# Designing a minibinder for bacterial peptide deformylase

The starting design is a 67-residue minibinder built from helices and strands, and it has no confidently predicted pose on its target, bacterial peptide deformylase. All structures and binding outcomes here are computational estimates, and none has been measured.

Target sequence: MNQTSDAYTIAQLGHAVLREVASEVDNIHSDECQQLIKTMMLAVEEAGGVGIAAPQIHHSLRIFIICSKPNARYPDAPLMRPTAIINPEILHCSNEKTKGWEGCLSVPSLRGLVPRHDQITVRYYDQQGELQQKELTGFIARIFQHELDHLNGLTFIDQVETTRDLISEVEWYRQFAAAQS

Starting design: QDKIIERKVSAKEMDDAIYFIAANPDLGIEGKRTYVDGDNVVHEVRYKGVILLLSAPIEDIINSYGI

A model of the two together, with the target as the first chain:
């Protein structure tokens, strides 16, 4: 990361930008939008994450990245290409929800057990400005809902049913990443 | 009886290995799982009579990210 094109900082919970409702992107093809997407792709890669929203790097715009891939934290995560999601909306969602553990670059050292809809129908523009409509399930649906919350001024902290569903990240590894030896 | 190969790896090496196996489904992997053993995360891979155990300390792996 350097000053020439890719400098960024990660907004931390308590920063006002994380509570704003982000603005729609007017011109997806603009150099500003495309450079922001490039910066976000680098930011999520450097963090080893599976998603990031533009407000998390101080840009109050309706853009996030989904880049699910298997890793030590989520060894069963589906593999996909990093994908920019612009001006997203959820059109329909299942009645069924499943709780799952979530964390966030903007809330270091904590995870929360968050209920999310099992299946969603979404609409968004891709990086090329093409309209997409998709049915998402499972982990990808969870990421989408997590990142969309950032665009609406929310984090996973707002979505736990009770603060007793919060856990430190170290303890999460000990309890929930665990299997037997 | 399977041959066991154990190797300590960095967090990045573990993620790269997990990604490589997922990206190459034609390798003929017979089984895989990820678990905690003591203070380490272990990625276990079974391939043609070999059990590969990649391990990294939990502390090396715990970093915040978008989810």

Each design mutates the parent sequence, meaning the best one so far. Mutations are always in the binder.

## Design 1

Problem: What does T34N, in the second strand, do to the starting design?

Solution: Computed binding goes up sharply, and a confident pose appears. Asn34 hydrogen-bonds to the target's Tyr173 and pairs backbone to backbone with its Ala179. An amide reaches farther than threonine's hydroxyl, which may help settle the strand. T34N enters the parent sequence.

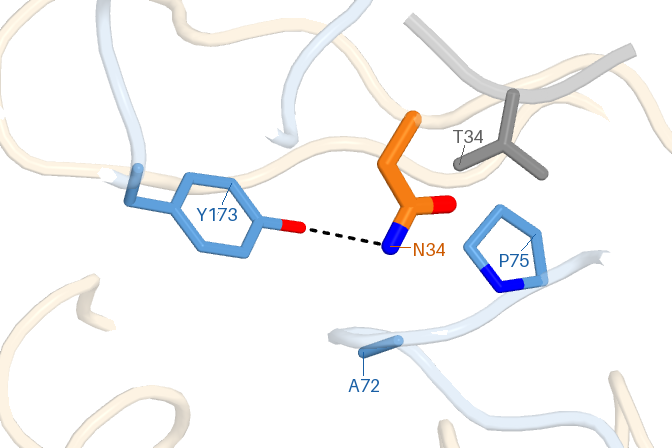
T34N near the target's Ala72, Pro75 and Tyr173, with the old side chain gray, the new one orange and target residues blue. These views use one predicted model apiece and draw its polar contacts as dashes; the text counts only contacts that most of the models share.

## Design 2

Problem: How does Y65R, in the C-terminal loop, compare with the parent sequence?

Solution: It is predicted to diminish binding. Tyr65 packs against the target's Arg73 and Gly103 and forms a backbone hydrogen bond with Ala47, whereas arginine keeps only the Arg73 contact. Despite some gains elsewhere, the binder also loses Lys12's salt bridge to target Glu45 and Arg33's hydrogen bonds to the target backbone. These losses may together explain the drop. Tyr65 stays.

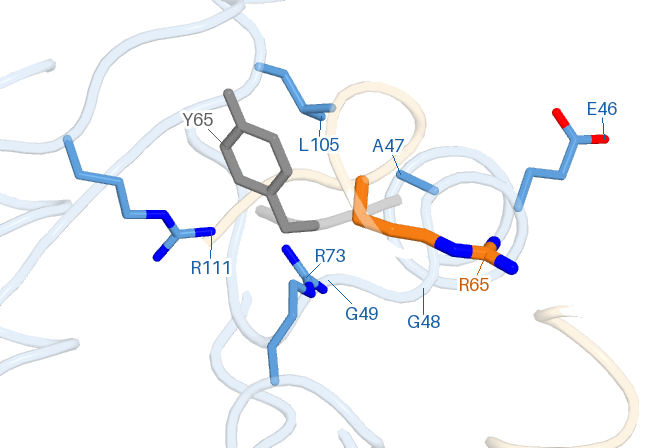
Y65R beside the target's Ala47, Arg73, Leu105 and Arg111.

## Design 3

Problem: What follows from I61E in the second helix?

Solution: Computed binding falls steeply, and no confident pose remains. Ile61 rests against the target's Ala72 and Tyr173, a nonpolar setting where burying a carboxylate is probably costly. The mutation is dropped.

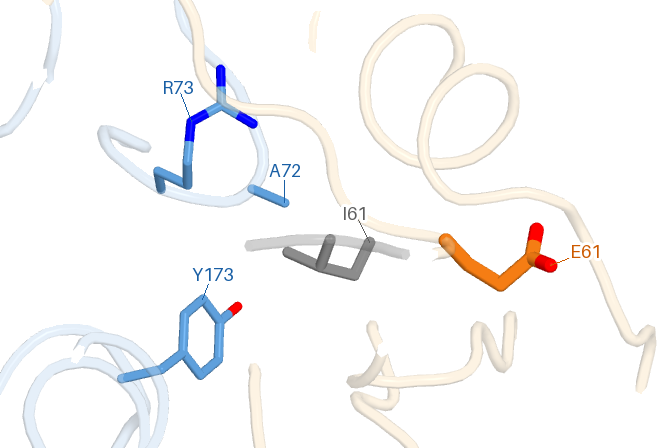
I61E laid onto the earlier pose, near the target's Ala72, Arg73 and Tyr173.

## Design 4

Problem: What happens when M14I and I62V, one in each helix, accompany Y65R?

Solution: The combination is predicted to boost binding greatly. Position 14 only grazes the target's Ala72, before and after. The smaller Val62 keeps the target's Glu169 and Tyr173 and trades Val170 for Trp172, while the binder's Ile58 picks up Val170. Arg65 still lies against target Arg73 and now hydrogen-bonds to the backbone of Ala47.

Since Y65R alone does worse, its companions seem to matter, perhaps by reseating the second helix, but their shares cannot be separated. All three join the parent sequence.

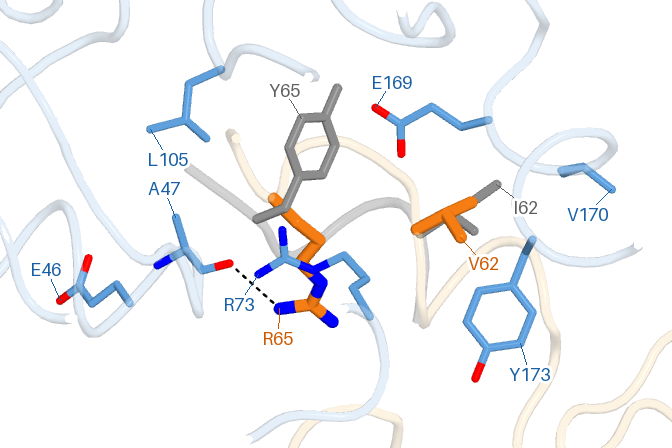
Y65R and I62V with the target's Ala47, Arg73, Glu169, Val170 and Tyr173.

## Design 5

Problem: How do A23I, in the first helix, and Y47H, in the third strand, fare together?

Solution: Computed binding goes up. Position 23 still only brushes the target's Leu79, and neither residue at 47 has a lasting target contact. The binder's Ile67 gains a backbone hydrogen bond to target Arg111, but the local contacts do not explain the improvement. Both mutations are carried forward.

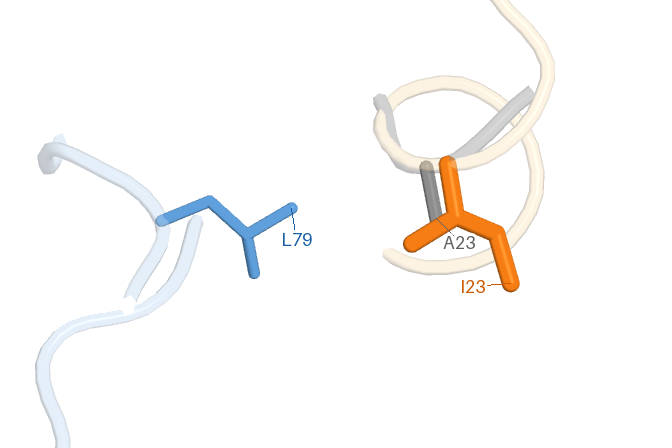
A23I next to the target's Leu79.

## Design 6

Problem: What is the effect of R33K in the second strand with S64G in the C-terminal loop?

Solution: Predicted binding is essentially unchanged. With old or new side chains, position 33 skims the target's Ala179, and position 64 its Ala47 and Leu105. A new backbone hydrogen bond from the binder's Gly66 to target Arg111 brings no evident benefit. The parent sequence stands.

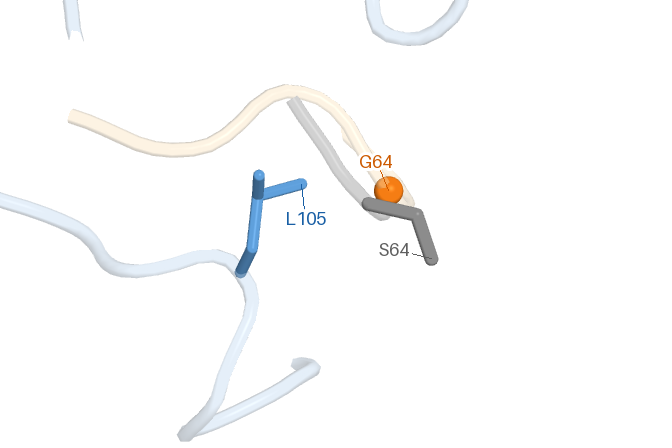
S64G near the target's Leu105.

## Design 7

Problem: What does R33K do alone?

Solution: Computed binding goes down. Lysine keeps the charge but loses arginine's faint touch on the target's Ala179, and the binder's Ile67 loses its hydrogen bond to target Arg111. Such small changes offer no firm explanation. Arg33 stays.

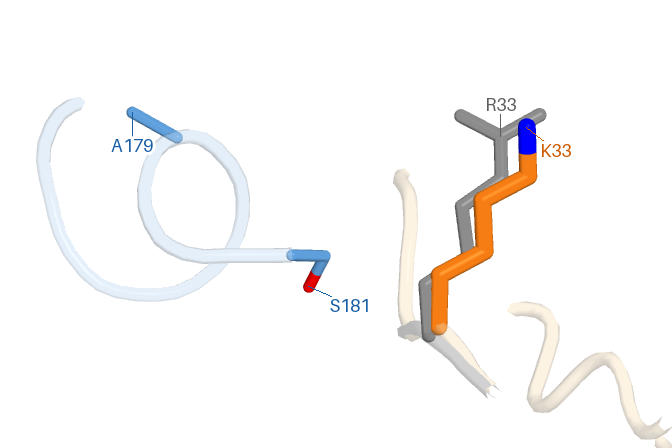
R33K near the target's Ala179 and Ser181.

## Design 8

Problem: What comes of Y35S in the second strand, plus N63D and R65Y in the C-terminal loop?

Solution: The set is predicted to diminish binding severely. Position 35 remains marginal, beside the target's Ala178 and Ala179. Asn63 has no steady partner, but Asp63 brings a negative charge close to target Glu169. Tyr65 gives up the target's Arg73 and the hydrogen bond to Ala47, settling among Ile10, Ala47, Gly49, Ile52 and Leu105.

The binder's Val36 and Ile58 also leave target Arg174. Charge repulsion and a shifted loop are plausible causes, though neither is isolated. None of the three is kept.

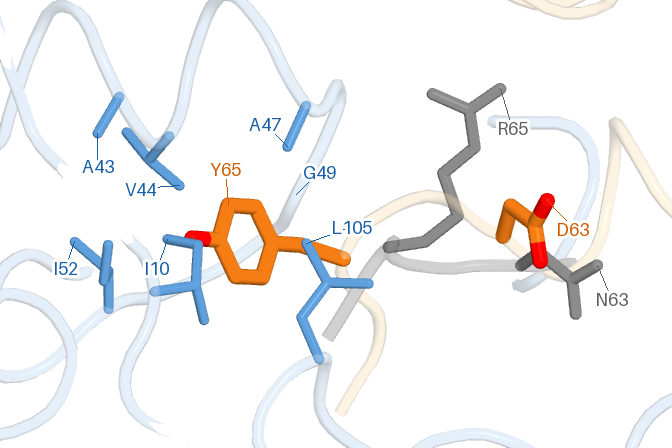
R65Y and N63D with the target's Ile10, Ala47, Gly49, Ile52 and Leu105.

## Design 9

Problem: What if R33K is paired with H43Y in the third strand?

Solution: Computed binding holds about level. Lys33 sits more firmly on the target's Ala179 than arginine does, while position 43 has no steady target contact either way. Elsewhere, the binder's Asn34 regains its bond to target Tyr173, but Ile58 slips off target Arg174, so gains and losses may cancel. The pair is not adopted.

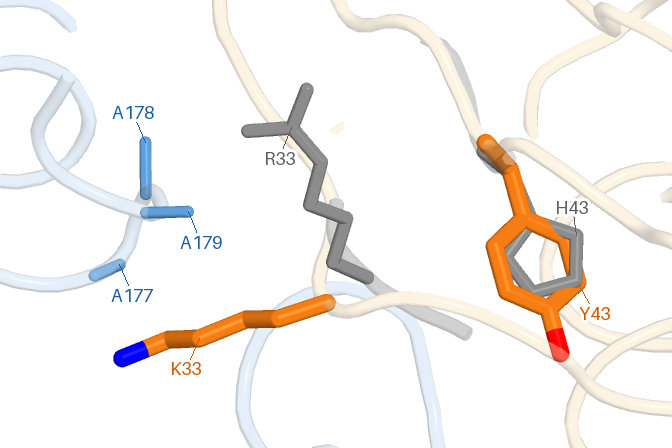
R33K and H43Y, shown with the target's Ala177, Ala178 and Ala179.

## Design 10

Problem: How does the binder respond to G38E, in the loop after the second strand?

Solution: Predicted binding plunges, leaving no confident pose. Gly38 hydrogen-bonds through its backbone to the target's Arg174. Glutamate might seem a good partner for arginine, but this turn probably needs a backbone shape that glycine adopts most easily. Gly38 stays.

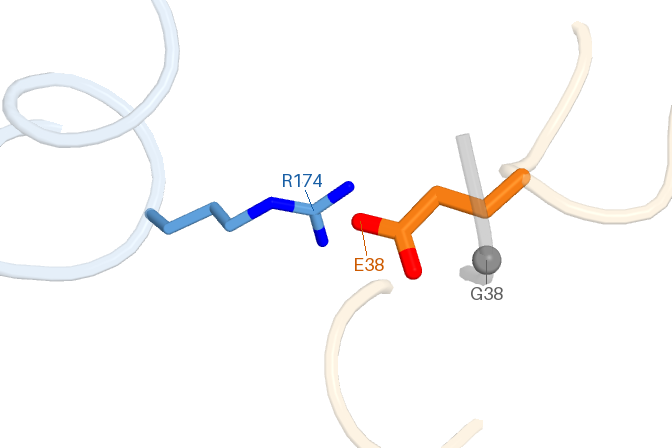
G38E laid onto the earlier pose, beside the target's Arg174.

## Design 11

Problem: What do A22G and I61V, one in each helix, do together?

Solution: Computed binding goes down a long way. Gly22 lacks the methyl group that alanine rests on the target's Pro70, and Val61 keeps the target's Tyr173 but no longer reaches Ala72. Both mutations thin the nonpolar packing, and glycine may also weaken its helix, so either could be responsible. Both are discarded.

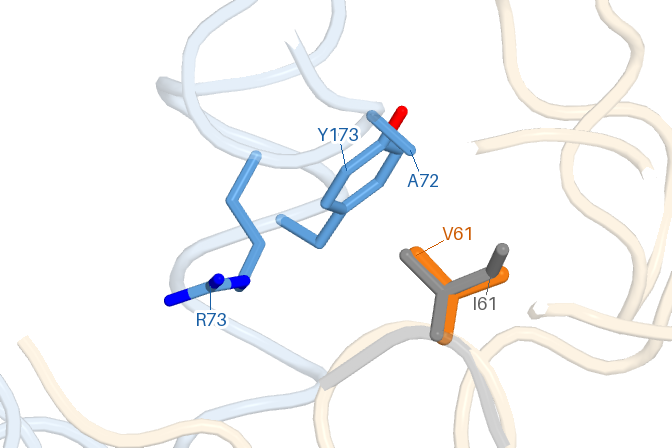
I61V with the target's Ala72, Arg73 and Tyr173.

## Design 12

Problem: How do I18W and A22S in the first helix fare with V41L in the third strand?

Solution: They are predicted to diminish binding drastically, and the model finds no confident pose. In the parent sequence, Ile18 lies along the target's Pro70, Asn71 and Ala72, Ala22 meets Pro70, and Val41 meets Tyr173. Extra bulk at 18 or 41, or a hydroxyl at 22, could spoil these close fits. The parent sequence is retained.

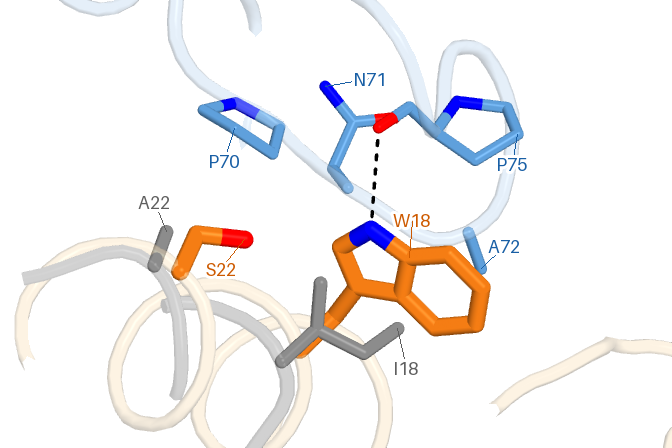
I18W and A22S near the target's Pro70, Asn71, Ala72 and Pro75.

## Design 13

Problem: What results from I61W and V62Y in the second helix, with I67M at the C-terminus?

Solution: Computed binding drops heavily. Trp61 keeps the target's Ala72 and Tyr173, but Tyr62 exchanges Glu169, Trp172 and Tyr173 for Val170. Met67 occupies isoleucine's pocket of target Val50, Glu102, Ile143 and His146 and extends to Phe139 and Arg142, yet loses backbone hydrogen bonds to Arg73 and Arg111.

The binder's Val36 and Gly38 also let go of target Arg174, suggesting that the larger side chains push the surfaces out of register. None is carried forward.

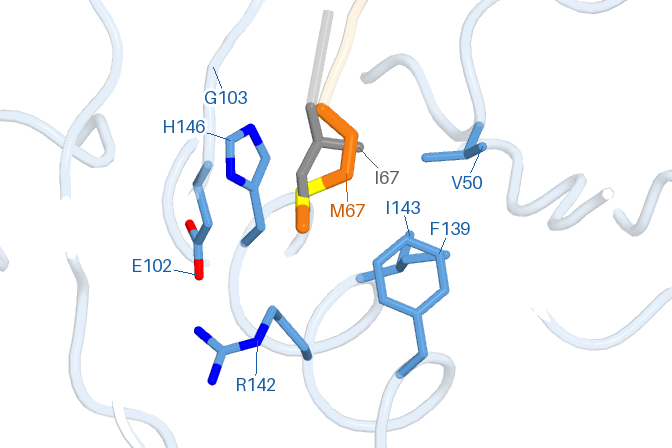
I67M among the target's Val50, Glu102, Phe139, Arg142, Ile143 and His146.

## Design 14

Problem: What does H43Y do by itself?

Solution: Predicted binding stays much the same, as suits a position where neither ring steadily touches the target. The binder's Arg33 and Asn34 gain hydrogen bonds to target Ala177 and Tyr173, respectively, while Ile67 loses its bond to target Arg111. That last bond therefore seems dispensable. His43 stays.

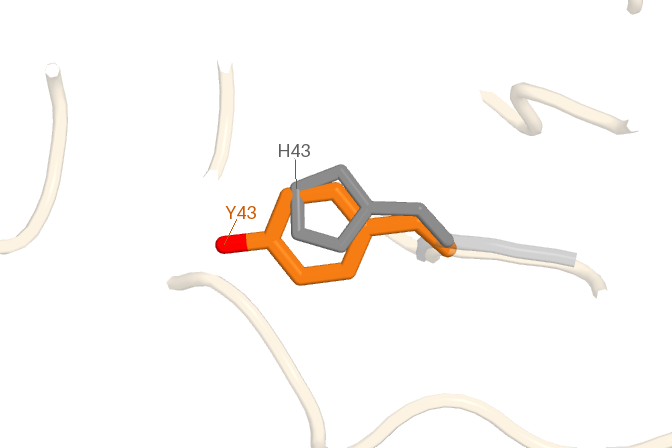
H43Y, with no target residue close enough to be drawn.

## Design 15

Problem: What happens with N34V and V41F, in neighboring strands?

Solution: Computed binding goes down markedly. Val34 loses the backbone pairing with the target's Ala179 and only grazes Pro75, Ala177, Gln180 and Ser181. Phe41 adds target Ala72 to its Tyr173 contact, but the binder's Val36 leaves both Tyr173 and Arg174, and Gly38 loses its hydrogen bond. Either the β-branched valine, resembling the original threonine, or the bulky ring may dislodge the strand. Both are dropped.

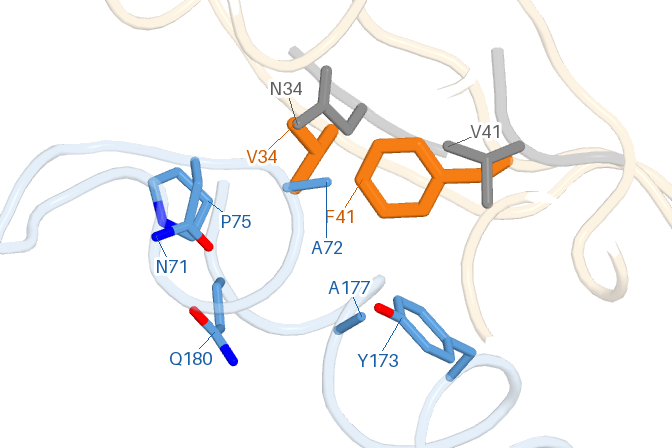
N34V and V41F with the target's Ala72, Pro75, Tyr173 and Ala177.

## Design 16

Problem: What is the effect of N34Y and Y35F in the second strand, together with I67N?

Solution: A large loss of binding is predicted, with no confident pose. Position 35 is peripheral in the parent sequence, but Asn34 pairs with the target's Ala179, and Ile67 sits against target Val50, Glu102, Ile143 and His146. A polar amide probably suits that pocket poorly, though the large ring at 34 could also be responsible. The parent sequence is unchanged.

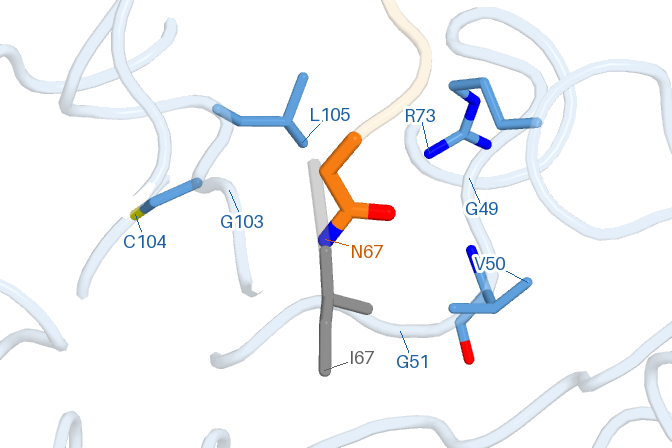
I67N laid onto the earlier pose, near the target's Val50, Arg73, Gly103 and Leu105.

## The best design and what the target wants

Design 5 is the best overall, carrying M14I, A23I, T34N, Y47H, I62V and Y65R. Its modelled interface is confident, and its computed binding is far above the start.

Final design: QDKIIERKVSAKEIDDAIYFIAINPDLGIEGKRNYVDGDNVVHEVRHKGVILLLSAPIEDIVNSRGI

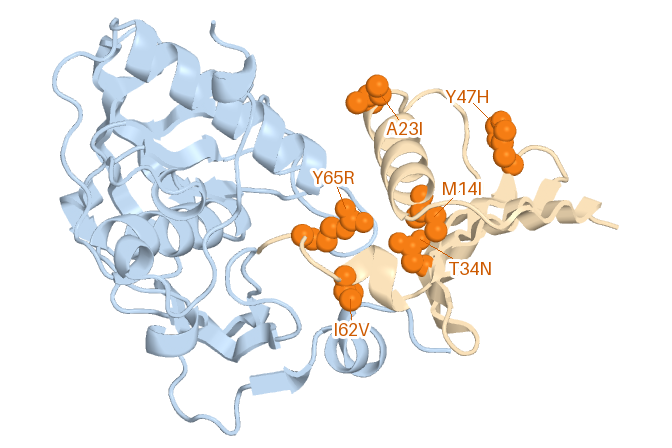
The final complex, with the target pale blue, the binder pale orange and side chains that differ from the start as orange spheres.

The predictions favor closely fitted aliphatic side chains around the target's Tyr173, supplied by the binder's Val36, Val41, Ile58, Ile61 and Val62. Along the target's loop from Lys69 to Ala72, they favor keeping the first helix's nonpolar Ile18, Tyr19 and Ala22, with Asp15 hydrogen-bonding to the backbone.

Polar contacts appear to hold the second strand and its turn. Asparagine is favored at 34, pairing with target Ala179, as is glycine at 38, which joins the negatively charged Asp39 in engaging target Arg174. At the C-terminus, the favored Ile67 fills the pocket by target Val50, Ile143 and His146 while its backbone bonds to Arg73, Tyr74, Gly103 and Arg111. The binder's Arg65 is favored only in combination with other mutations.

The predictions argue against glutamate at 38 or 61. More tentatively, since these come in groups, they disfavor negative charge near target Glu169, a polar side chain at 67, trimming 22 and 61, and large aromatic rings at 18, 34, 41, 61 or 62.